# Reading a nanobody interface with a Methylobacterium protein

The starting design is a 122-residue nanobody that sets its three binding loops, CDR1, CDR2 and CDR3, against a mostly helical surface. Its target is a Methylobacterium protein of unassigned function, possibly one domain of the full protein.

Target sequence: MTGGTISFAEARRRLDEAHAAEMKRGLELIGGIVRQVAEAQGITVEDARTLMAPKIAEQIAAMNELHRLAVIDLEVLAEEGPNPRDM

Starting nanobody: QVQLVESGGGSVQPGGSLRLSCVVSGRTAWNFTIGWFRQVPGKGLEWVSGIRTLFESTYYADSVKGRFTISQDNAKNTVYLQMNSLKPEDTAMYYCAAGRLRAIPSVDYDYWGKGTQVTVSS

Predicted structure:
């Protein structure tokens, strides 16, 4: 028996809000790691960020891709209507 | 990276209860359909229960309806399986898995936990 009660519009808002929050949190964590690298290597934060740029870009892209896939799936579920793919 | 960690397994007498936890890390569980599966040695993998966390929609195999309850705590990014009225035939390794939002319990899941053992015996 299903327990879902939210609209597809509200579901989209939840996904977008969660993604924004996760991006903000992820960037804060990256900033902390960049500072740790700078201290460990005796370089500026700016230089450490430059060294880490490819990994940072990869992380951001991965988070955006997961969001993109979730939005696609939401659109598929919205097209199928209530209770798609019941067991 | 997305990871799933199960906990809460153990041994219990018939009629007892256990609560399994599945902690999702690396991404909010709202991105996924989360399923519980179980496997008895020498048998195939059996779907038990699922939740589309974004919609709070819950699903159960007939063999566990009325005894098992799947739920979520979004603040902890955790999905629970409350198992009541346990029977010897519920003995199995229990795995949580995460798939795309559109996944149904029998459809491909991308991420799997390592499992937690549940044993129901006298």
């Amino acid at each position: 028996m299903t327990g879902g009660t939210i609209s597809f519009a509200e579901a989209r808002r939840r996904l977008d809000e969660a993604h924004a929050a996760e991006m903000k949190r992820g960037l804060e964590l990256i900033g902390g790691i960049v500072r740790q690298v700078a201290e460990a290597q005796g370089i500026t934060v700016e230089d450490a960020r430059t060294l880490m740029a490819p990994k940072i870009a990869e992380q951001i892209a991965a988070m955006n891709e997961l969001h993109r896939l979730a939005v696609i799936d939401l659109e598929v579920l919205a097209e199928e209507g209530p209770n798609p793919r019941d067991m | 990276q997305v990871q799933l960690v199960e906990s809460g397994g153990g041994s219990v007498q018939p009629g007892g209860s256990l609560r399994l936890s599945c902690v999702v890390s690396g991404r909010t569980a709202w991105n996924f359909t989360i399923g519980w599966f179980r496997q008895v040695p020498g048998k195939g993998l059996e779907w038990v229960s699922g939740i589309r966390t974004l919609f709070e929609s819950t699903y159960y195999a007939d063999s566990v309806k009325g005894r098992f309850t799947i739920s979520q705590d979004n603040a902890k990014n955790t999905v629970y399986l409350q198992m009541n009225s346990l029977k010897p035939e519920d003995t199995a390794m229990y795995y949580c898995a995460a798939g795309r939002l559109r996944a149904i319990p029998s459809v491909d899941y991308d991420y799997w936990g390592k499992g937690t053992q549940v044993t129901v015996s006298s």

Numbering runs sequentially along each chain, without an antibody numbering scheme. Every structure and outcome here is computed, and none is measured.

In CDR1, binder R27 forms a salt bridge with target E22, while binder W30 rests against target R14 and A18. In CDR2, binder L54 and F55 cover a largely nonpolar patch around target A11, and binder E56 pairs with target R14. In CDR3, binder R100, L101 and R102 gather around target D73. Two framework residues, W47 and Y59, touch the ends of the target chain.

Each round mutates the best nanobody so far, called the parent, and is judged against it.

## The three loops against the helices

### Round 1

Problem: What happens when N31R adds a long, charged side chain to CDR1 and L101G removes a side chain from CDR3?

Solution: Predicted affinity decreases sharply, and the starting design remains the parent. Binder L101 lies against target A70 and hydrogen-bonds through its backbone to target D73, while binder N31 only grazes the surface. The variant has no reliable modelled placement, so its contacts cannot be read. Glycine may loosen CDR3, or arginine may crowd the interface, but this round cannot separate the two.

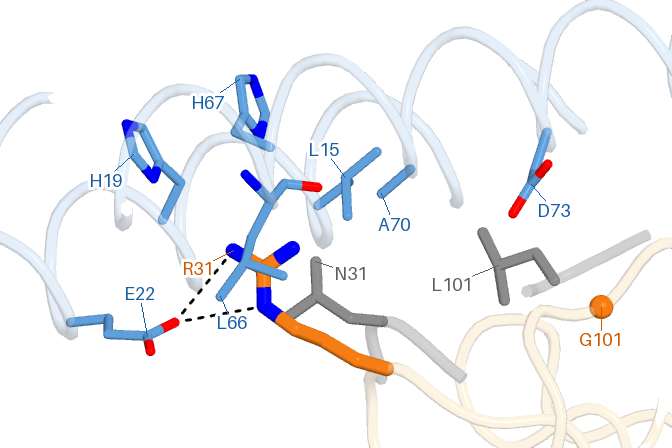
N31R and L101G are shown near target E22, L66, A70 and D73, with old side chains in gray, new ones in orange and target residues in blue. Throughout, dashed lines are the polar contacts of just the one model drawn; some don't hold up in repeat predictions, and the text doesn't count them.

### Round 2

Problem: How does the design fare with R27Y in CDR1 and F55L in CDR2?

Solution: The pair is expected to enhance affinity, and both mutations pass into the new parent. Binder Y27 keeps the hydrogen bond to target H19 and the packing against L66. It gives up arginine's salt bridge to target E22 and hydrogen bond to the M63 backbone, and lies against both residues instead. Binder L55 makes only light contact, whereas F55 packs against target F8, A11, L74 and L77.

Nearby, binder N31 gains a hydrogen bond to the backbone of target L66 and contact with A70. Binder L54 reaches target L74, while binder T28 loses its backbone hydrogen bond to target E22. A ring with a polar tip plausibly suits the mixed surface facing position 27, but neither mutation can take the credit alone.

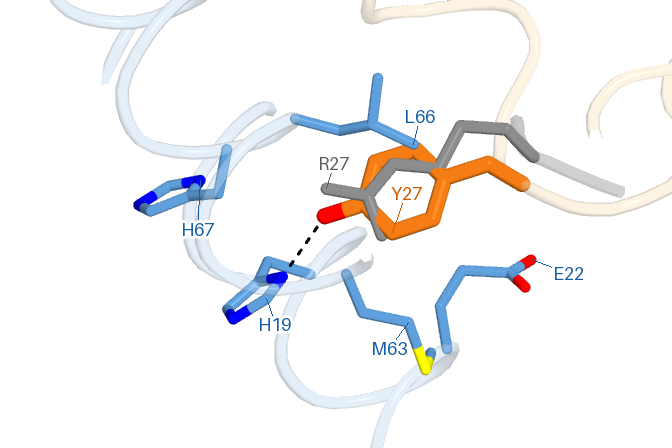
R27Y is shown with target H19, E22, M63, L66 and H67.

### Round 3

Problem: What does the larger side chain of L54W do in CDR2?

Solution: Predicted affinity decreases, so leucine stays. Both side chains touch target A11 and L74, but tryptophan trades target L15 for L77, and binder R52 loses its own contact with L77. Binder W30 and L101 pick up target L15, and binder L55 forms a backbone hydrogen bond with target I6. The bulky ring seems to rearrange its neighbours into a less favorable fit, despite those new contacts.

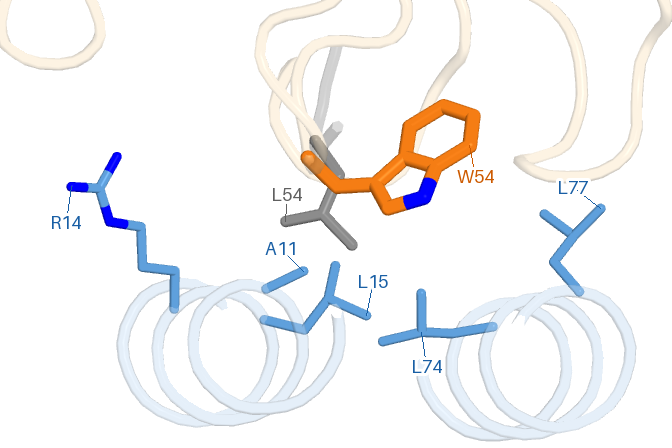
L54W is shown among target A11, R14, L15, L74 and L77.

## CDR3 and the surface around target D73

### Round 4

Problem: R100Y swaps a positive charge in CDR3 for an aromatic ring. What follows?

Solution: A large decrease in predicted affinity follows, and the parent is kept. Binder R100 lies against target L69 and D73 and forms a salt bridge with the latter. The tyrosine variant cannot be placed with confidence. Its ring could supply packing but no countercharge for aspartate, which suggests that the salt bridge matters.

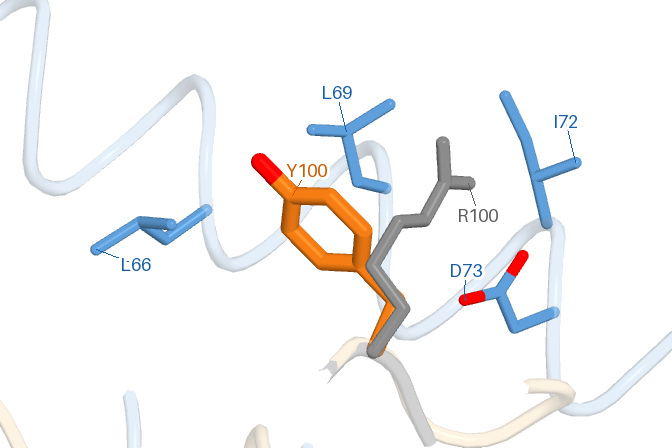
R100Y is shown beside target L66, L69, I72 and D73.

### Round 5

Problem: What is the effect of giving CDR3 another arginine through A103R?

Solution: This mutation is expected to reduce affinity greatly and is dropped. Binder A103 has no consistent contact with the target, and the variant's position is uncertain, so contacts do not explain the loss. Extra bulk or repulsion among neighbouring arginines might disturb the loop.

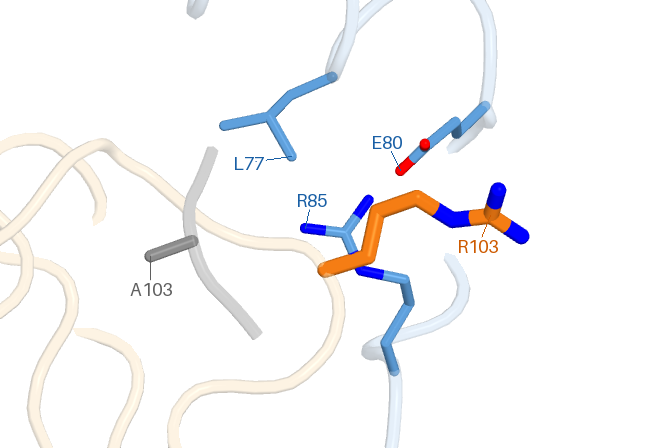
A103R is overlaid on the parent's pose near target L77, E80 and R85.

### Round 6

Problem: How does CDR3 respond when R100P restricts its backbone?

Solution: Predicted affinity falls steeply, and R100 stays. No dependable complex emerges. Proline cannot reproduce arginine's salt bridge to target D73, and it has less reach toward L69. It may also bend the loop unfavorably.

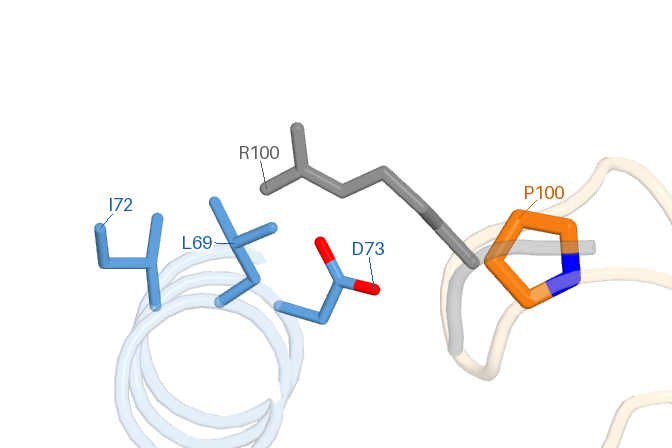
R100P is shown with target L69, I72 and D73.

### Round 7

Problem: What comes of R100H, which puts a nitrogen-containing ring at this position?

Solution: Histidine is expected to reduce affinity severely, leaving the parent unchanged and the variant without a clear binding geometry. It is shorter than arginine and mostly uncharged at neutral pH, so it is probably a poor partner for target D73.

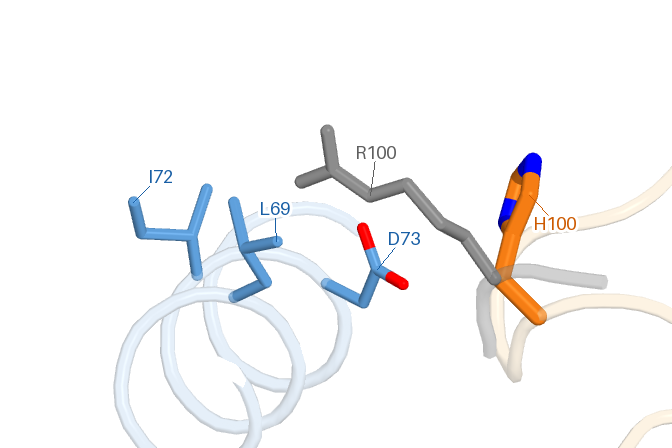
R100H is shown next to target L69, I72 and D73.

### Round 8

Problem: Where does the small, polar side chain of R100S leave the design?

Solution: It lands far below the parent in predicted affinity and is set aside, again with no trustworthy placement. Tyrosine, proline, histidine and serine differ widely in shape, yet share this outcome. The simplest inference is that position 100 needs arginine's combination of reach and charge to engage target D73.

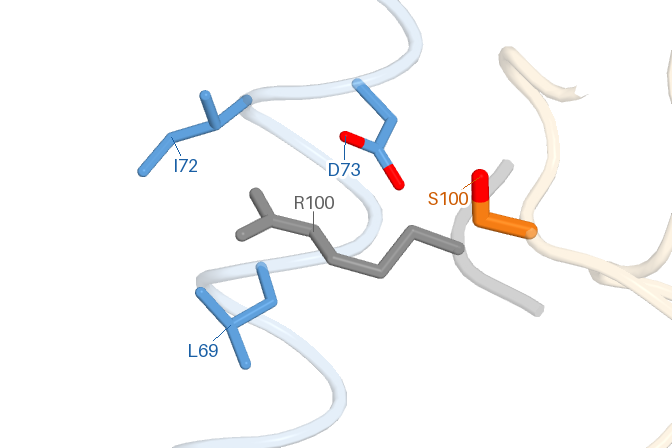
R100S is shown facing target L69, I72 and D73.

## CDR1, CDR2 and the adjoining stretch of CDR3

### Round 9

Problem: What results from combining R52H in CDR2 with I104V in CDR3?

Solution: Predicted affinity decreases greatly, and neither mutation is kept. In the parent, binder R52 leans on target L77, while binder I104 only brushes target R85 and D86. The variant's arrangement is unresolved. Shortening residue 52 may cost the L77 contact, though an effect of valine on CDR3 cannot be excluded.

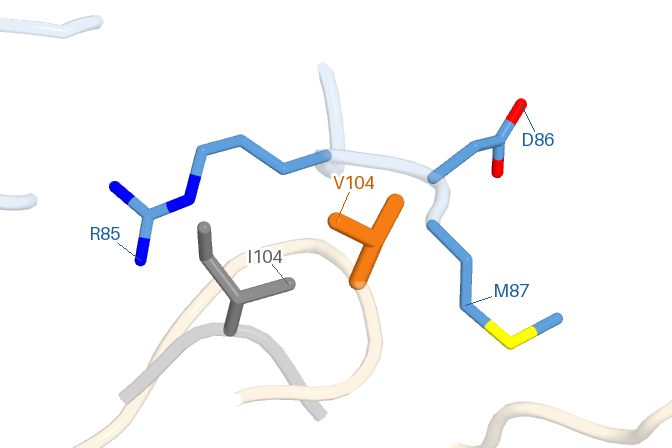
I104V is overlaid on the parent's pose beside target R85, D86 and M87.

### Round 10

Problem: How do W30E in CDR1 and R102H in CDR3 act together?

Solution: They are expected to reduce affinity strongly, so the parent stands. Binder W30 rests on target R14, and binder R102 forms a salt bridge with target D73 while lying along V76 and L77. Glutamate could in principle pair with R14, but there is no credible complex to support that idea. The loss may reflect the missing ring, the missing salt bridge or both.

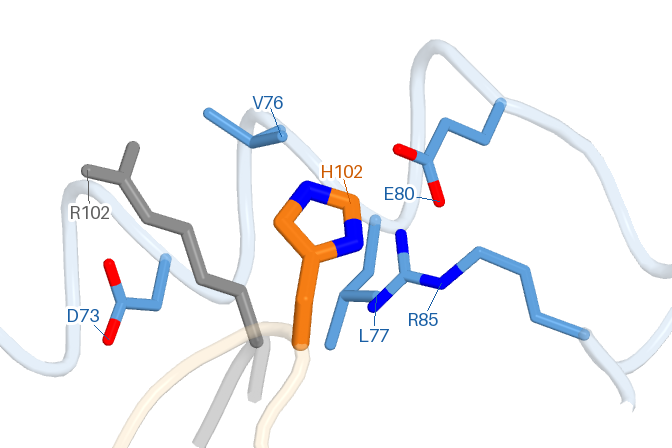
R102H is overlaid on the parent's pose with target D73, V76, L77, E80 and R85.

### Round 11

Problem: What does A103W, a large but uncharged substitution in CDR3, bring?

Solution: It brings a steep drop in predicted affinity, and alanine is retained. With no steady alanine contact to lose and no reliable placement of the variant, the cause is unclear. Since arginine and tryptophan both fare badly here, size is a likelier explanation than charge.

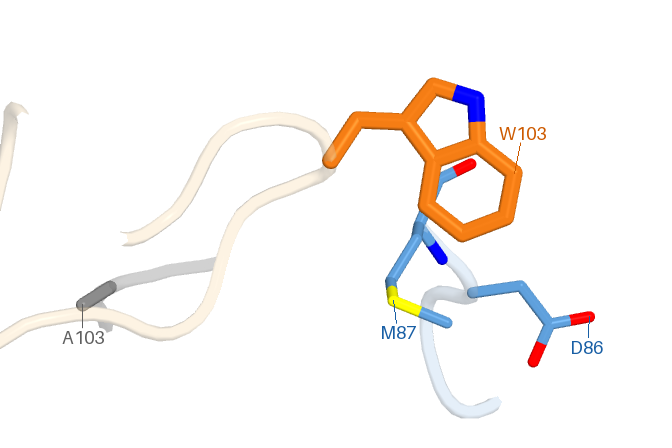
A103W is overlaid on the parent's pose near target D86 and M87.

### Round 12

Problem: F32I exchanges one hydrophobic CDR1 residue for another. How does it compare?

Solution: Predicted affinity is much lower, so F32 remains. The phenylalanine sits against target L66, whereas the isoleucine variant finds no convincing position. A shorter, branched side chain may miss L66 or support the loop less well than a flat ring.

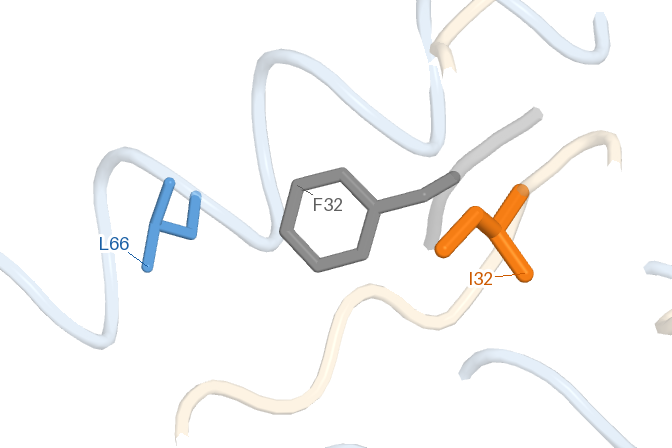
F32I is shown with target L66.

### Round 13

Problem: What happens when T53P introduces proline into CDR2?

Solution: Predicted affinity increases, and this variant becomes the parent. Neither threonine nor proline makes lasting contact with the target, so the effect appears indirect. Over in CDR1, binder T28 regains its backbone hydrogen bond to target E22. Proline may hold CDR2 in a shape that seats the nanobody better, although the contacts do not establish this.

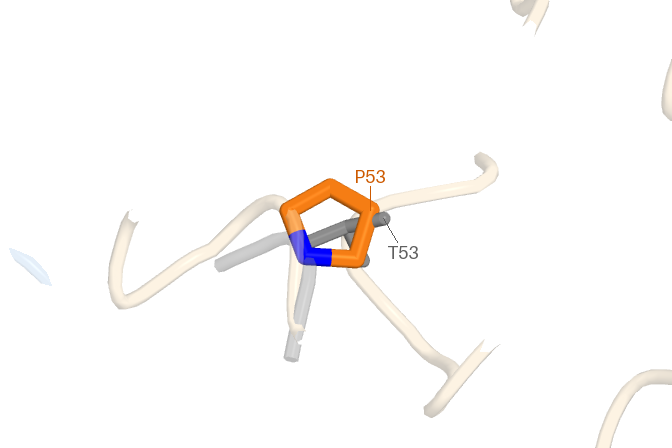
T53P is shown with no target residue close enough to be drawn.

## The target helix from D73 to L77

### Round 14

Problem: How does the more polar side chain of L101H affect CDR3?

Solution: A major decrease in predicted affinity keeps leucine in place. Binder L101 packs against target D73 and L74, with a backbone hydrogen bond to D73. Histidine could offer the same backbone bond, yet the variant has no well-defined fit. Its polar ring probably suits the surface at L74 poorly.

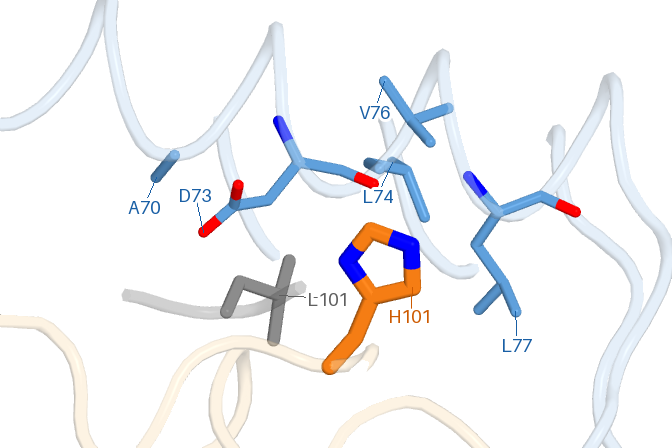
L101H is shown among target A70, D73, L74, V76 and L77.

### Round 15

Problem: What is the result of enlarging two residues, with G26R in CDR1 and L101W in CDR3?

Solution: The combination is expected to reduce affinity drastically and is discarded. Binder G26 only skims target E22, while binder L101 sits against target D73 and L74. The variant's contacts cannot be assigned. Every variant that replaces L101 fares badly, consistent with a need for leucine's size and character, but losing glycine's flexibility at position 26 could also contribute.

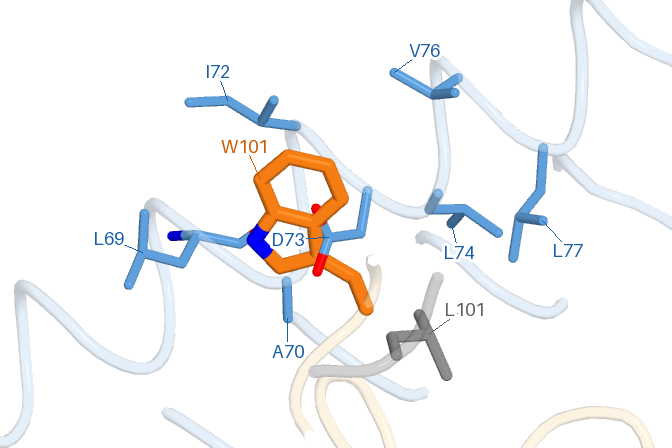
L101W is overlaid on the parent's pose near target A70, D73, L74 and L77.

### Round 16

Problem: What changes when R52W places a broad aromatic ring in CDR2?

Solution: Predicted affinity decreases by a wide margin, and the parent holds. Binder R52 contacts target L77, which might seem to invite a hydrophobic replacement, but the variant cannot be positioned reliably. Together with round 9, this suggests that a long, flexible side chain fits here better than a ring, though charge may matter too.

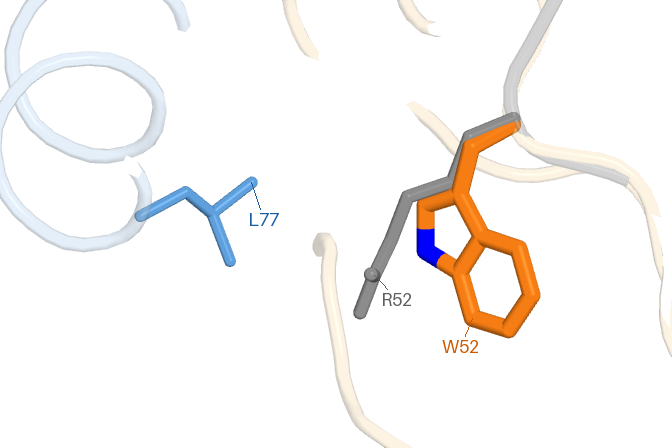
R52W is overlaid on the parent's pose beside target L77.

## The whole interface

The best design comes from round 13 and carries R27Y, T53P and F55L. Its predicted affinity is far higher than that of the starting design, and its interface is modelled with moderate confidence.

Final nanobody: QVQLVESGGGSVQPGGSLRLSCVVSGYTAWNFTIGWFRQVPGKGLEWVSGIRPLLESTYYADSVKGRFTISQDNAKNTVYLQMNSLKPEDTAMYYCAAGRLRAIPSVDYDYWGKGTQVTVSS

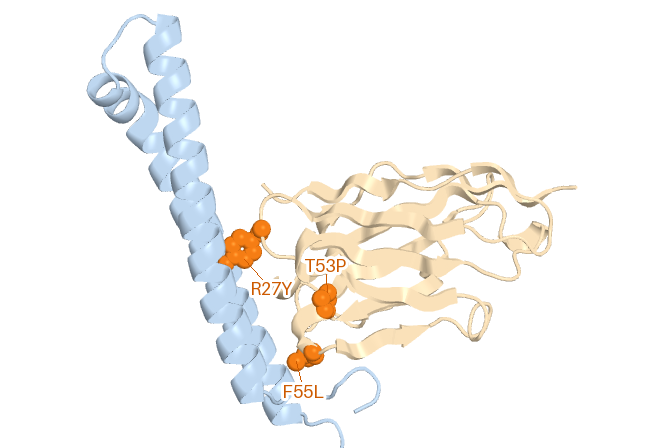
The final complex is shown with the target in pale blue, the binder in pale orange and the side chains of R27Y, T53P and F55L as orange spheres.

The predictions favor a binder that surrounds target D73 with two arginines, R100 and R102, and places an aliphatic L101 between them against target L74. Single mutations support R100 and L101, whereas R102 is tested only in a pair.

In CDR1, they favor an aromatic F32 against target L66. The best design also sets binder Y27 against target H19, E22, M63 and L66, and binder W30 against target R14 and A18. In CDR2, they favor a long R52 beside target L77, proline at 53 and leucine at 54 on the nonpolar patch. Binder L55 touches target I6 and F8, and binder E56 keeps its salt bridge to target R14. The support for Y27 and L55 applies only to the two together.

The changes to avoid, by these predictions, are removing the positive charges facing target D73, replacing the ring at binder position 32 with a branched chain, and adding bulk at binder positions 52, 54, 101 or 103.